This site asks a binder to handle two kinds of surface at once. Acidic side chains are scattered across it and call for positive charge or hydrogen bonds, while tyrosines and small polar residues between them offer places to pack. A binder has to answer the charges without leaving the rest of the contact loose.

The target is a leucine-rich repeat domain-containing protein from Ruminococcus, and the binder is an antibody Fv. Every structure and every outcome described here is computed; nothing has been measured in a laboratory.

The target chain reads: GIASGAFDGCTSLNSINIPDNIRIIEDYTFCDCTSLKQLFLSRNISHIYSRALENCTLLEKITIYDKIEYIADNAFEGCDKLTIYGIKGSYAEQYANEHNIPFEELDTIY

The starting antibody, heavy and light chains, reads: VH: QVQLQQSGAELMNPGASVKISCKSTGYTFKQSILEWVKQRPGHGLEWMGEIEVVIGRTNHNEKFKGKAIFTADASSNTAYMELSSLTSEDSAVYYCARYIGGPKTLKAYWGQGTLVTVSA VL: DVLMTQTPLSLPVSLGDQASISCRSSQTLLRSSGNNYLEWYLQKPGQSPKLLIYKASNRASGVPDRVSGSGSGTDFTLKISRVEAEDLGVYYCFQSLHYPYTFGGGTKLEIK

Computed backbone of the complex, before any changes:
């Protein structure tokens, strides 16, 4: 798994794929990853914890699938360019709306 | 529209315990991180700690370990703080607070405060 | 614990004056991202604190542009360019980077 804060403050990280066996994005894992443009979550991600992607100011897209159970209120704080992609009517859409993050529906079957 | 509604004022005897509630409405409760803040007259604001409500994980200001216990009940959308072994030092207004962050925005929601008075 | 020192403790003003409040922290609040984890709150009598500034310089929703924050690292300033009656009360700085989170001691903005 990926430890809490594993990439905390990694201002040079541009892109990363989360392995399929990871279910949790821990506290602070990508906090202040200010160059991160691409983050690819697996379909198995169920939890995104406190400040996990806070201040990922260049991140434009994150896809959140139907196994998501929990996203902390501050997980995407300061993600100024972010759009959440997900399933219409899902928790991801509700979360996006509550946090004023643009939401786009996925058209493809998962 | 997030609202945090706290329980009413309490007049308590020394040595007793009191449980203060903070009911959240408007936004999904399970994603909340609830902050607890103490304000004694003339002493300003003190951060007591926080609870990540879905998993029950807490972080305490060391000063309040053993004094304050934070809990939450998802079925009632309510967070609680229990203060034990009350003394006059515990006479204060206690606030709960929640923060909702987004692109270039941060909104802070504070309860109205709960006055606890511990008699001499 | 991070000590947050505010000066002055009391700031008497006339309406229309400029006001400036200093907050100094015993540890840096600046991360490599360039973000400073410093907030400013106003508490009016009988009310809960209200967030004015977050990340040192960003105004919260509904805060007028006469209220501004600046500074970095360990030295921060809140400025009010033309004080109005609604600005009176106690101002607190707050750091949210290092556990335990800590407030400054407060600055009372009041009429001369």
């Amino acid at each position: 798994g990926i430890a809490s804060g594993a990439f905390d403050g990694c201002t040079s990280l541009n892109s990363i794929n989360i392995p399929d066996n990871i279910r949790i994005i821990e506290d602070y894992t990508f906090c202040d990853c200010t160059s991160l443009k691409q983050l690819f979550l697996s379909r198995n991600i169920s939890h995104i914890y406190s400040r996990a992607l806070e201040n990922c100011t260049l991140l434009e897209k994150i896809t959140i699938y139907d196994k998501i159970e929990y996203i902390a209120d501050n997980a995407f704080e300061g993600c100024d360019k972010l759009t959440i992609y997900g399933i219409k009517g899902s928790y991801a859409e509700q979360y996006a709306n509550e946090h004023n993050i643009p939401f786009e529906e996925l058209d493809t079957i998962y | 529209q997030v609202q945090l509604q706290q329980s009413g004022a309490e007049l308590m005897n020394p040595g007793a315990s009191v449980k203060i509630s903070c009911k959240s409405t408007g936004y999904t409760f399970k994603q909340s991180i609830l902050e607890w803040v103490k304000q004694r007259p003339g002493h300003g604001l003190e951060w007591m700690g926080e609870i990540e409500v879905v998993i029950g994980r807490t972080n305490h200001n060391e000063k309040f370990k053993g004094k304050a216990i934070f809990t939450a009940d998802a079925s009632s959308n309510t967070a609680y703080m229990e203060l034990s072994s009350l003394t006059s030092e515990d006479s204060a207004v206690y606030y709960c607070a929640r923060y909702i962050g987004g692109p270039k925005t941060l909104k802070a929601y504070w309860g109205q405060g709960t006055l606890v008075t511990v008699s001499a | 614990d991070v000590l947050m020192t505010q000066t002055p403790l009391s700031l008497p003003v006339s309406l229309g004056d400029q006001a400036s409040i200093s907050c100094r922290s015993s540890q840096t609040l600046l991360r490599s991202s360039g973000n400073n984890y410093l907030e400013w709150y106003l508490q009016k009598p009988g009310q809960s604190p209200k967030l004015l500034i977050y990340k040192a310089s960003n105004r919260a929703s509904g805060v007028p542009d006469r209220v501004s924050g600046s500074g970095s690292g360990t030295d921060f300033t809140l400025k009010i360019s033309r004080v109005e009656a609604e600005d009176l009360g106690v101002y607190y700085c707050f750091q949210s980077l290092h556990y335990p989170y800590t407030f400054g001691g407060g600055t009372k903005l009041e009429i001369k």

Binder residues carry the prefix H: or L:, and target residues are called target residues. Numbering runs sequentially along each chain, not by an antibody scheme. In the starting model, H:R98 forms a salt bridge with target D73, H:R57 does so with target D27, and L:R31 with target D8 and D32. "The parent" means the best design so far.

## H:P103R with L:S32Y

Bearing the H:P103R and L:S32Y substitutions, the binder is predicted to bind the target with about unchanged strength. H:P103, in CDR-H3, packs on target D80 and I101. Arginine keeps the D80 contact, adds a side-chain hydrogen bond to that residue's backbone, and reaches K81 and P102. In CDR-L1, L:Y32 packs on target G9, which serine hardly met. Meanwhile H:K30 loses its packing on target Y91, and H:Q31 loses contacts with A72 and D73. Gains and losses may roughly cancel. The parent stays as it was.

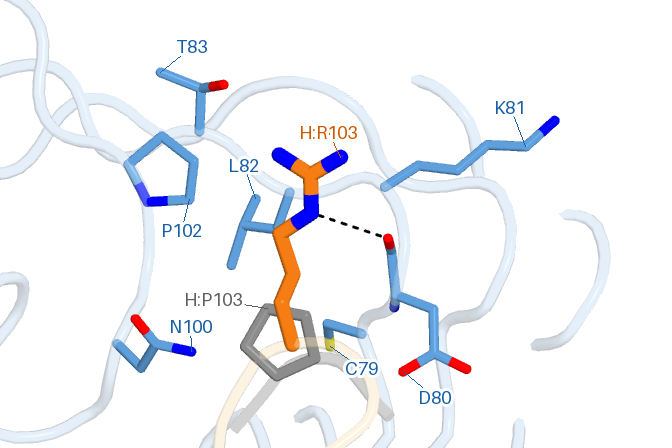
Close-up of H:P103R near target D80 and P102, with the old side chain gray, the new one orange and the target's residues blue. These views use one predicted model apiece and draw its polar contacts as dashes; a bond that most other predictions lack is treated as absent in the text.

## L:N35V

Next to the parent, the L:N35V variant is predicted to bind the target about equally well. L:N35 sits in CDR-L1 and hydrogen-bonds to target D32. Valine cannot make that bond with its side chain and packs on target N55 instead. Nearby, L:Y101 gains a hydrogen bond to target R51, while L:K55 loses its salt bridge with E77. The polar contact with D32 seems replaceable here, probably because nonpolar packing makes up for it. The parent is kept.

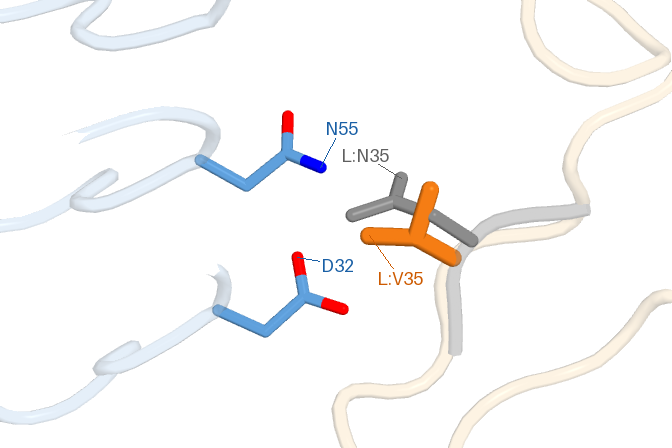
Close-up of L:N35V beside target D32 and N55.

## H:R98S

Consider H:R98S, which is predicted to worsen binding by a large margin. H:R98, in CDR-H3, forms the salt bridge with target D73. The model finds no reliable placement for the serine variant, so it shows no replacement contact. Serine is short and uncharged, so the likely cost is an acidic target residue left without its positive partner. The parent does not change.

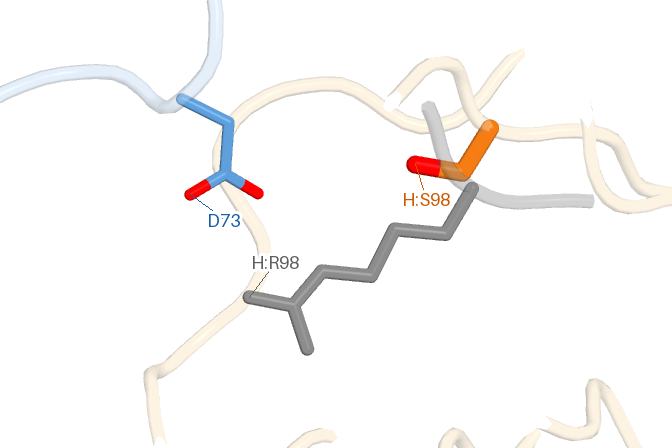
Close-up of H:R98S facing target D73.

## H:G101Y with L:S33L

Mutation: H:G101Y with L:S33L | predicted binding call: greatly weakened relative to the parent. H:G101, in CDR-H3, only grazes target D73, E77 and H99; tyrosine packs on D73, N74 and E77. In CDR-L1, L:S33 gives up its hydrogen bond to target D32, and leucine packs on T11, D32 and T34. Yet H:T28 loses its hydrogen bonds to target Q94 and E98. The added bulk may disturb that neighboring loop, though the model can't say which mutation is responsible. The parent remains in place.

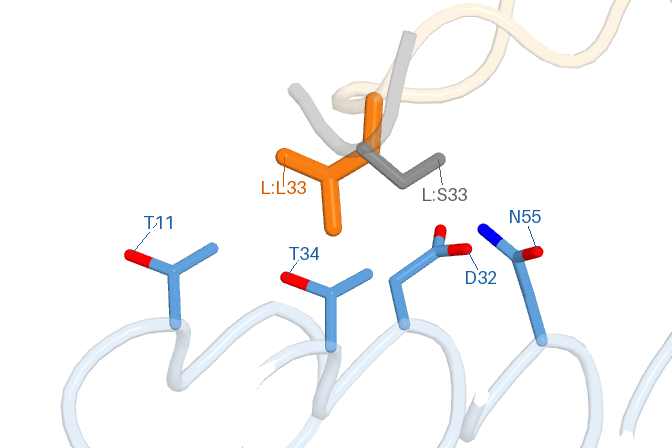
Close-up of L:S33L among target T11, D32 and T34.

## H:E52I with L:N35L

Bearing the H:E52I and L:N35L substitutions, the binder is predicted to bind the target much less strongly. H:E52, in CDR-H2, hydrogen-bonds to and packs on target Y70, but it also sits near D27, another negative charge. Isoleucine removes that repulsion and keeps only a faint touch on Y70. L:L35 swaps the hydrogen bond to target D32 for packing on N55. The lost hold on Y70 may matter, but the mutations came together and these contacts don't fully explain so large a drop. The parent carries on unchanged.

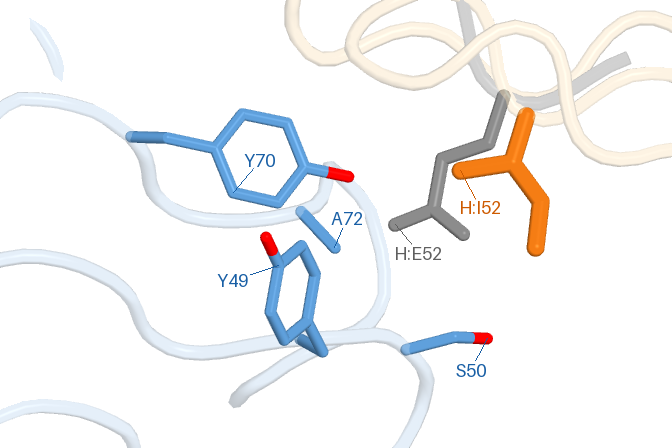
Close-up of H:E52I near target S50 and Y70.

## H:E52F with L:S33A

Next to the parent, the variant with H:E52F and L:S33A is predicted to bind the target better. Phenylalanine at H:52 also removes the negative charge near target D27, and it packs on target S50. L:A33 loses serine's hydrogen bond to target D32 but still packs there. Since isoleucine removed the same charge in a much weaker variant, charge relief alone is a poor explanation; the broad aromatic ring may supply packing that isoleucine did not. The two mutations' shares can't be separated. This variant becomes the new parent.

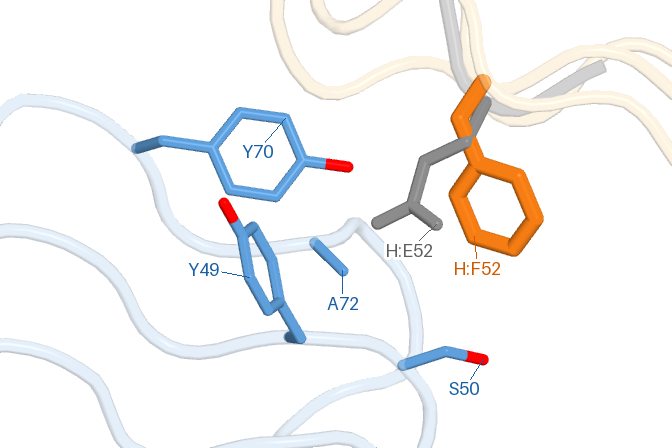
Close-up of H:E52F near target S50 and Y70.

## H:P103T with L:R31N

Consider H:P103T with L:R31N, which is predicted to worsen binding by a large margin. In the new parent, H:P103 packs on target D80, N100 and I101, while L:R31 holds its salt bridges with D8 and D32. The variant's interface cannot be modelled with confidence, so neither new side chain has a dependable contact. Asparagine has no charge to offer two acidic residues, a plausible cause, but threonine's part is unknown. The parent holds.

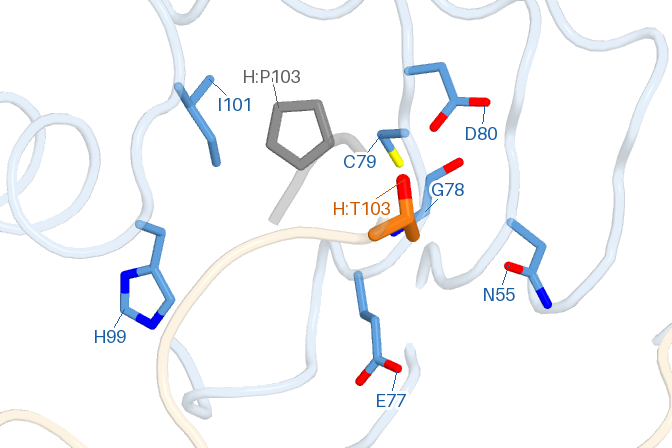
Close-up of H:P103T near target D80 and I101, with the variant laid onto the earlier design's pose.

## H:R98H

Mutation: H:R98H | predicted binding call: greatly weakened relative to the parent. The salt bridge with target D73 is again at stake, and again the model offers no trustworthy position for the new side chain. Histidine is only partly charged near neutral pH, so it is probably a weaker partner for an acid than arginine. The parent is retained.

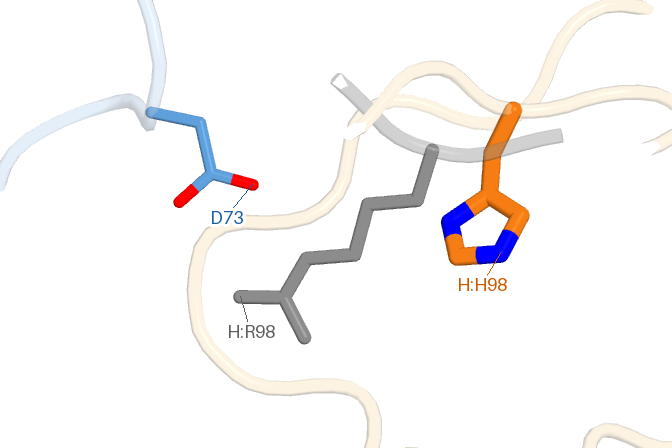
Close-up of H:R98H facing target D73.

## H:F52H with H:P103D

Bearing the H:F52H and H:P103D substitutions, the binder is predicted to bind the target much less strongly. H:F52 had packed on target S50, and H:P103 on D80, N100 and I101. No confident arrangement emerges for either replacement. Aspartate would bring a negative charge toward target D80, so repulsion is a reasonable suspicion, but histidine's share is unresolved. The parent stands.

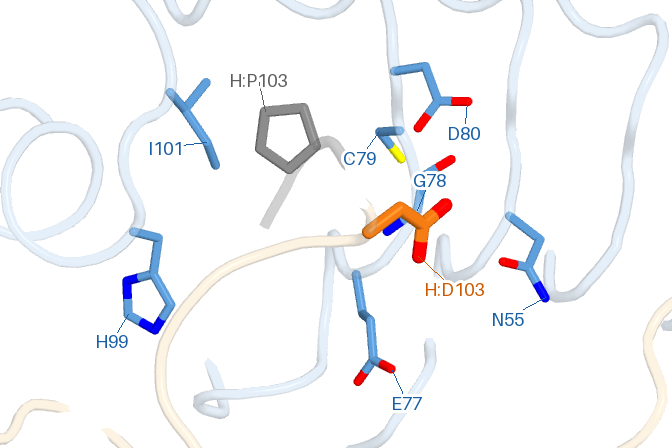
Close-up of H:P103D near target D80 and I101, with the variant laid onto the earlier design's pose.

## H:R57F with L:N35T

Next to the parent, the variant with H:R57F and L:N35T is predicted to bind the target far worse. H:R57, in CDR-H2, makes a salt bridge with target D27, and L:N35 hydrogen-bonds to target D32. The variant's contacts cannot be assigned reliably. Phenylalanine cannot pair with D27's charge, which may account for much of the loss, though threonine changed alongside it. The parent is still the reference.

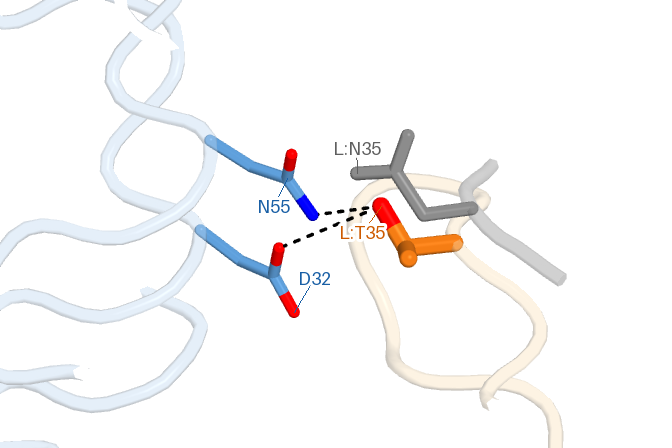
Close-up of L:N35T beside target D32 and N55.

## H:G101A

Consider H:G101A, which is predicted to improve binding. Glycine at this CDR-H3 position merely brushed target D73, E77 and H99. Alanine packs on E77, and its backbone hydrogen-bonds to H99. One methyl group probably adds contact without demanding much room. As the only mutation here, it takes the credit, and the variant becomes the parent.

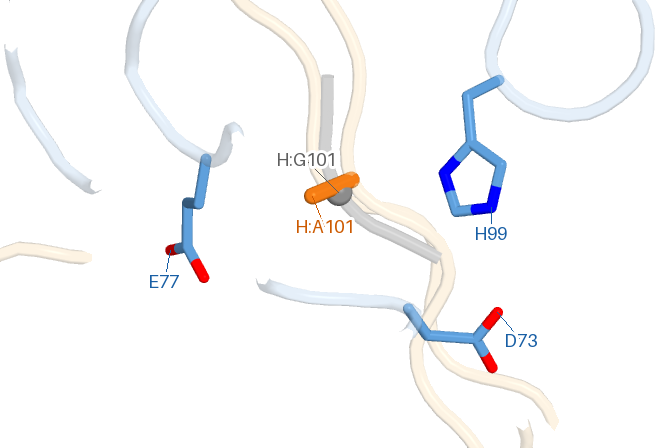
Close-up of H:G101A near target D73, E77 and H99.

## H:I33Y with L:S32M

Mutation: H:I33Y with L:S32M | predicted binding call: greatly weakened relative to the parent. H:I33, in CDR-H1, lies lightly against target S50, A72, D73 and N74, and L:S32 lightly against G9. Neither replacement can be placed with confidence. Tyrosine's extra size may not fit at H:33, but the contacts cannot confirm that or rule out methionine. The parent survives intact.

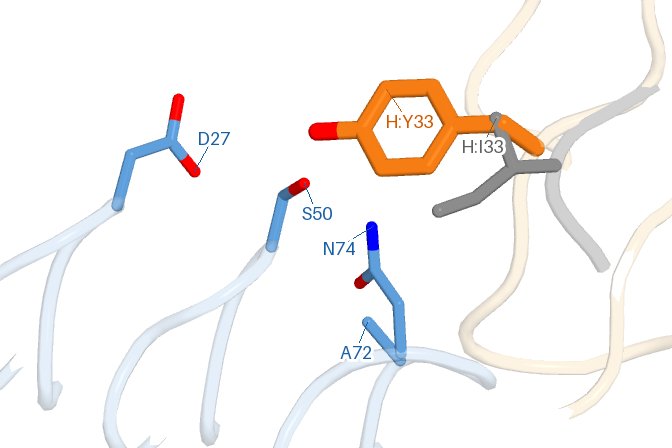
Close-up of H:I33Y near target S50, A72 and N74, with the variant laid onto the earlier design's pose.

## H:V54G with L:N35V

Bearing the H:V54G and L:N35V substitutions, the binder is predicted to bind the target more strongly. H:V54, in CDR-H2, had no steady target contact in this parent, and glycine only skims Y70. L:V35 gives up the hydrogen bond to target D32, but L:S32 and L:A33 now hydrogen-bond to D32. In exchange, H:P103 loses packing on D80 and L:K55 its salt bridge with E54. The new bonds to D32 may tip the balance; which mutation brings them is unclear. This variant is the new parent.

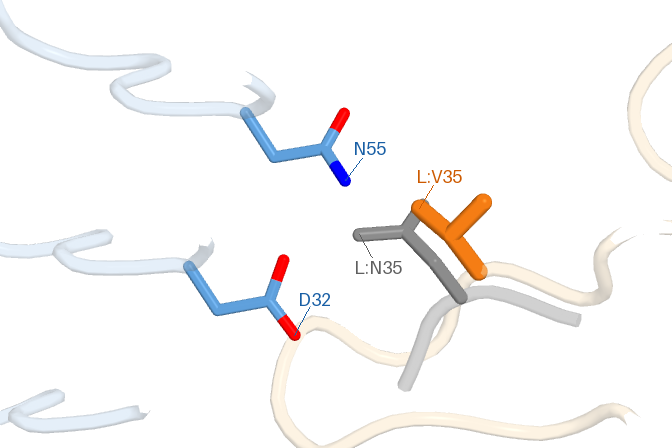
Close-up of L:N35V beside target D32 and N55.

## H:R98Y with H:P103Y

Next to the parent, the variant with H:R98Y and H:P103Y is predicted to bind the target far worse. H:Y98 finds no steady contact, so the salt bridge with target D73 is gone. H:Y103 packs on D80 and N100 and forms a backbone hydrogen bond with H99, while H:Y27 gains contacts with D73 and H99. Those gains evidently don't compensate, probably because tyrosine lacks arginine's charge. The parent keeps its place.

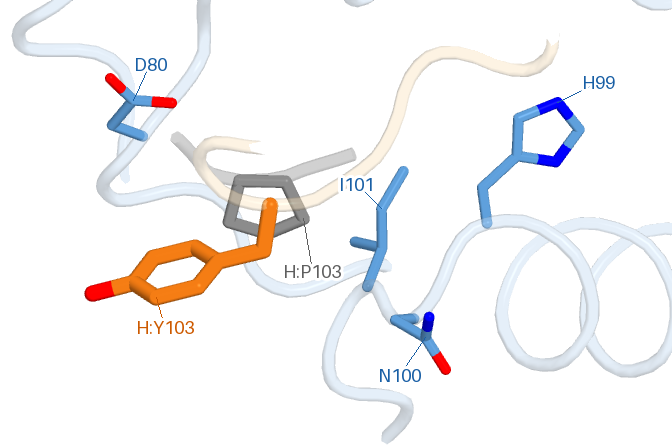
Close-up of H:P103Y near target D80, H99 and N100.

## What this target wants from a binder

The best design overall is the variant that added H:V54G and L:N35V. It also carries H:E52F, L:S33A and H:G101A, and is predicted to bind far better than the starting antibody.

Its heavy and light chains read: VH: QVQLQQSGAELMNPGASVKISCKSTGYTFKQSILEWVKQRPGHGLEWMGEIFVGIGRTNHNEKFKGKAIFTADASSNTAYMELSSLTSEDSAVYYCARYIAGPKTLKAYWGQGTLVTVSA VL: DVLMTQTPLSLPVSLGDQASISCRSSQTLLRSAGVNYLEWYLQKPGQSPKLLIYKASNRASGVPDRVSGSGSGTDFTLKISRVEAEDLGVYYCFQSLHYPYTFGGGTKLEIK

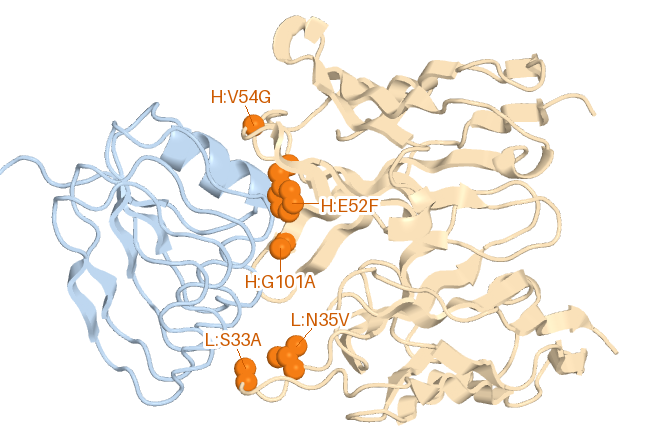
The whole final complex, with the target pale blue, the binder pale orange and the side chains that differ from the start shown as orange spheres.

The predictions favor positive charge where the target is acidic. H:98 is the clearest case: arginine pairs with target D73, and serine, histidine and tyrosine all fare far worse, the first two as single mutations. Arginine at H:57 and L:31 probably matters similarly, opposite D27 and D8/D32, but each was replaced only alongside another mutation.

At H:52, an aromatic phenylalanine looks best; glutamate, isoleucine and histidine look poorer, though always in paired changes. H:101 favors a small side chain: alanine helps on its own, while tyrosine appeared in a much weaker pair. L:35 tolerates valine, so its hydrogen bond to D32 is not essential. At H:103, proline is a sound default: arginine was neutral in a pair, while threonine, aspartate and tyrosine appeared only in much weaker pairs.

Above all, avoid trading away an arginine that faces an acid, and be wary of bulk where the loops already sit close.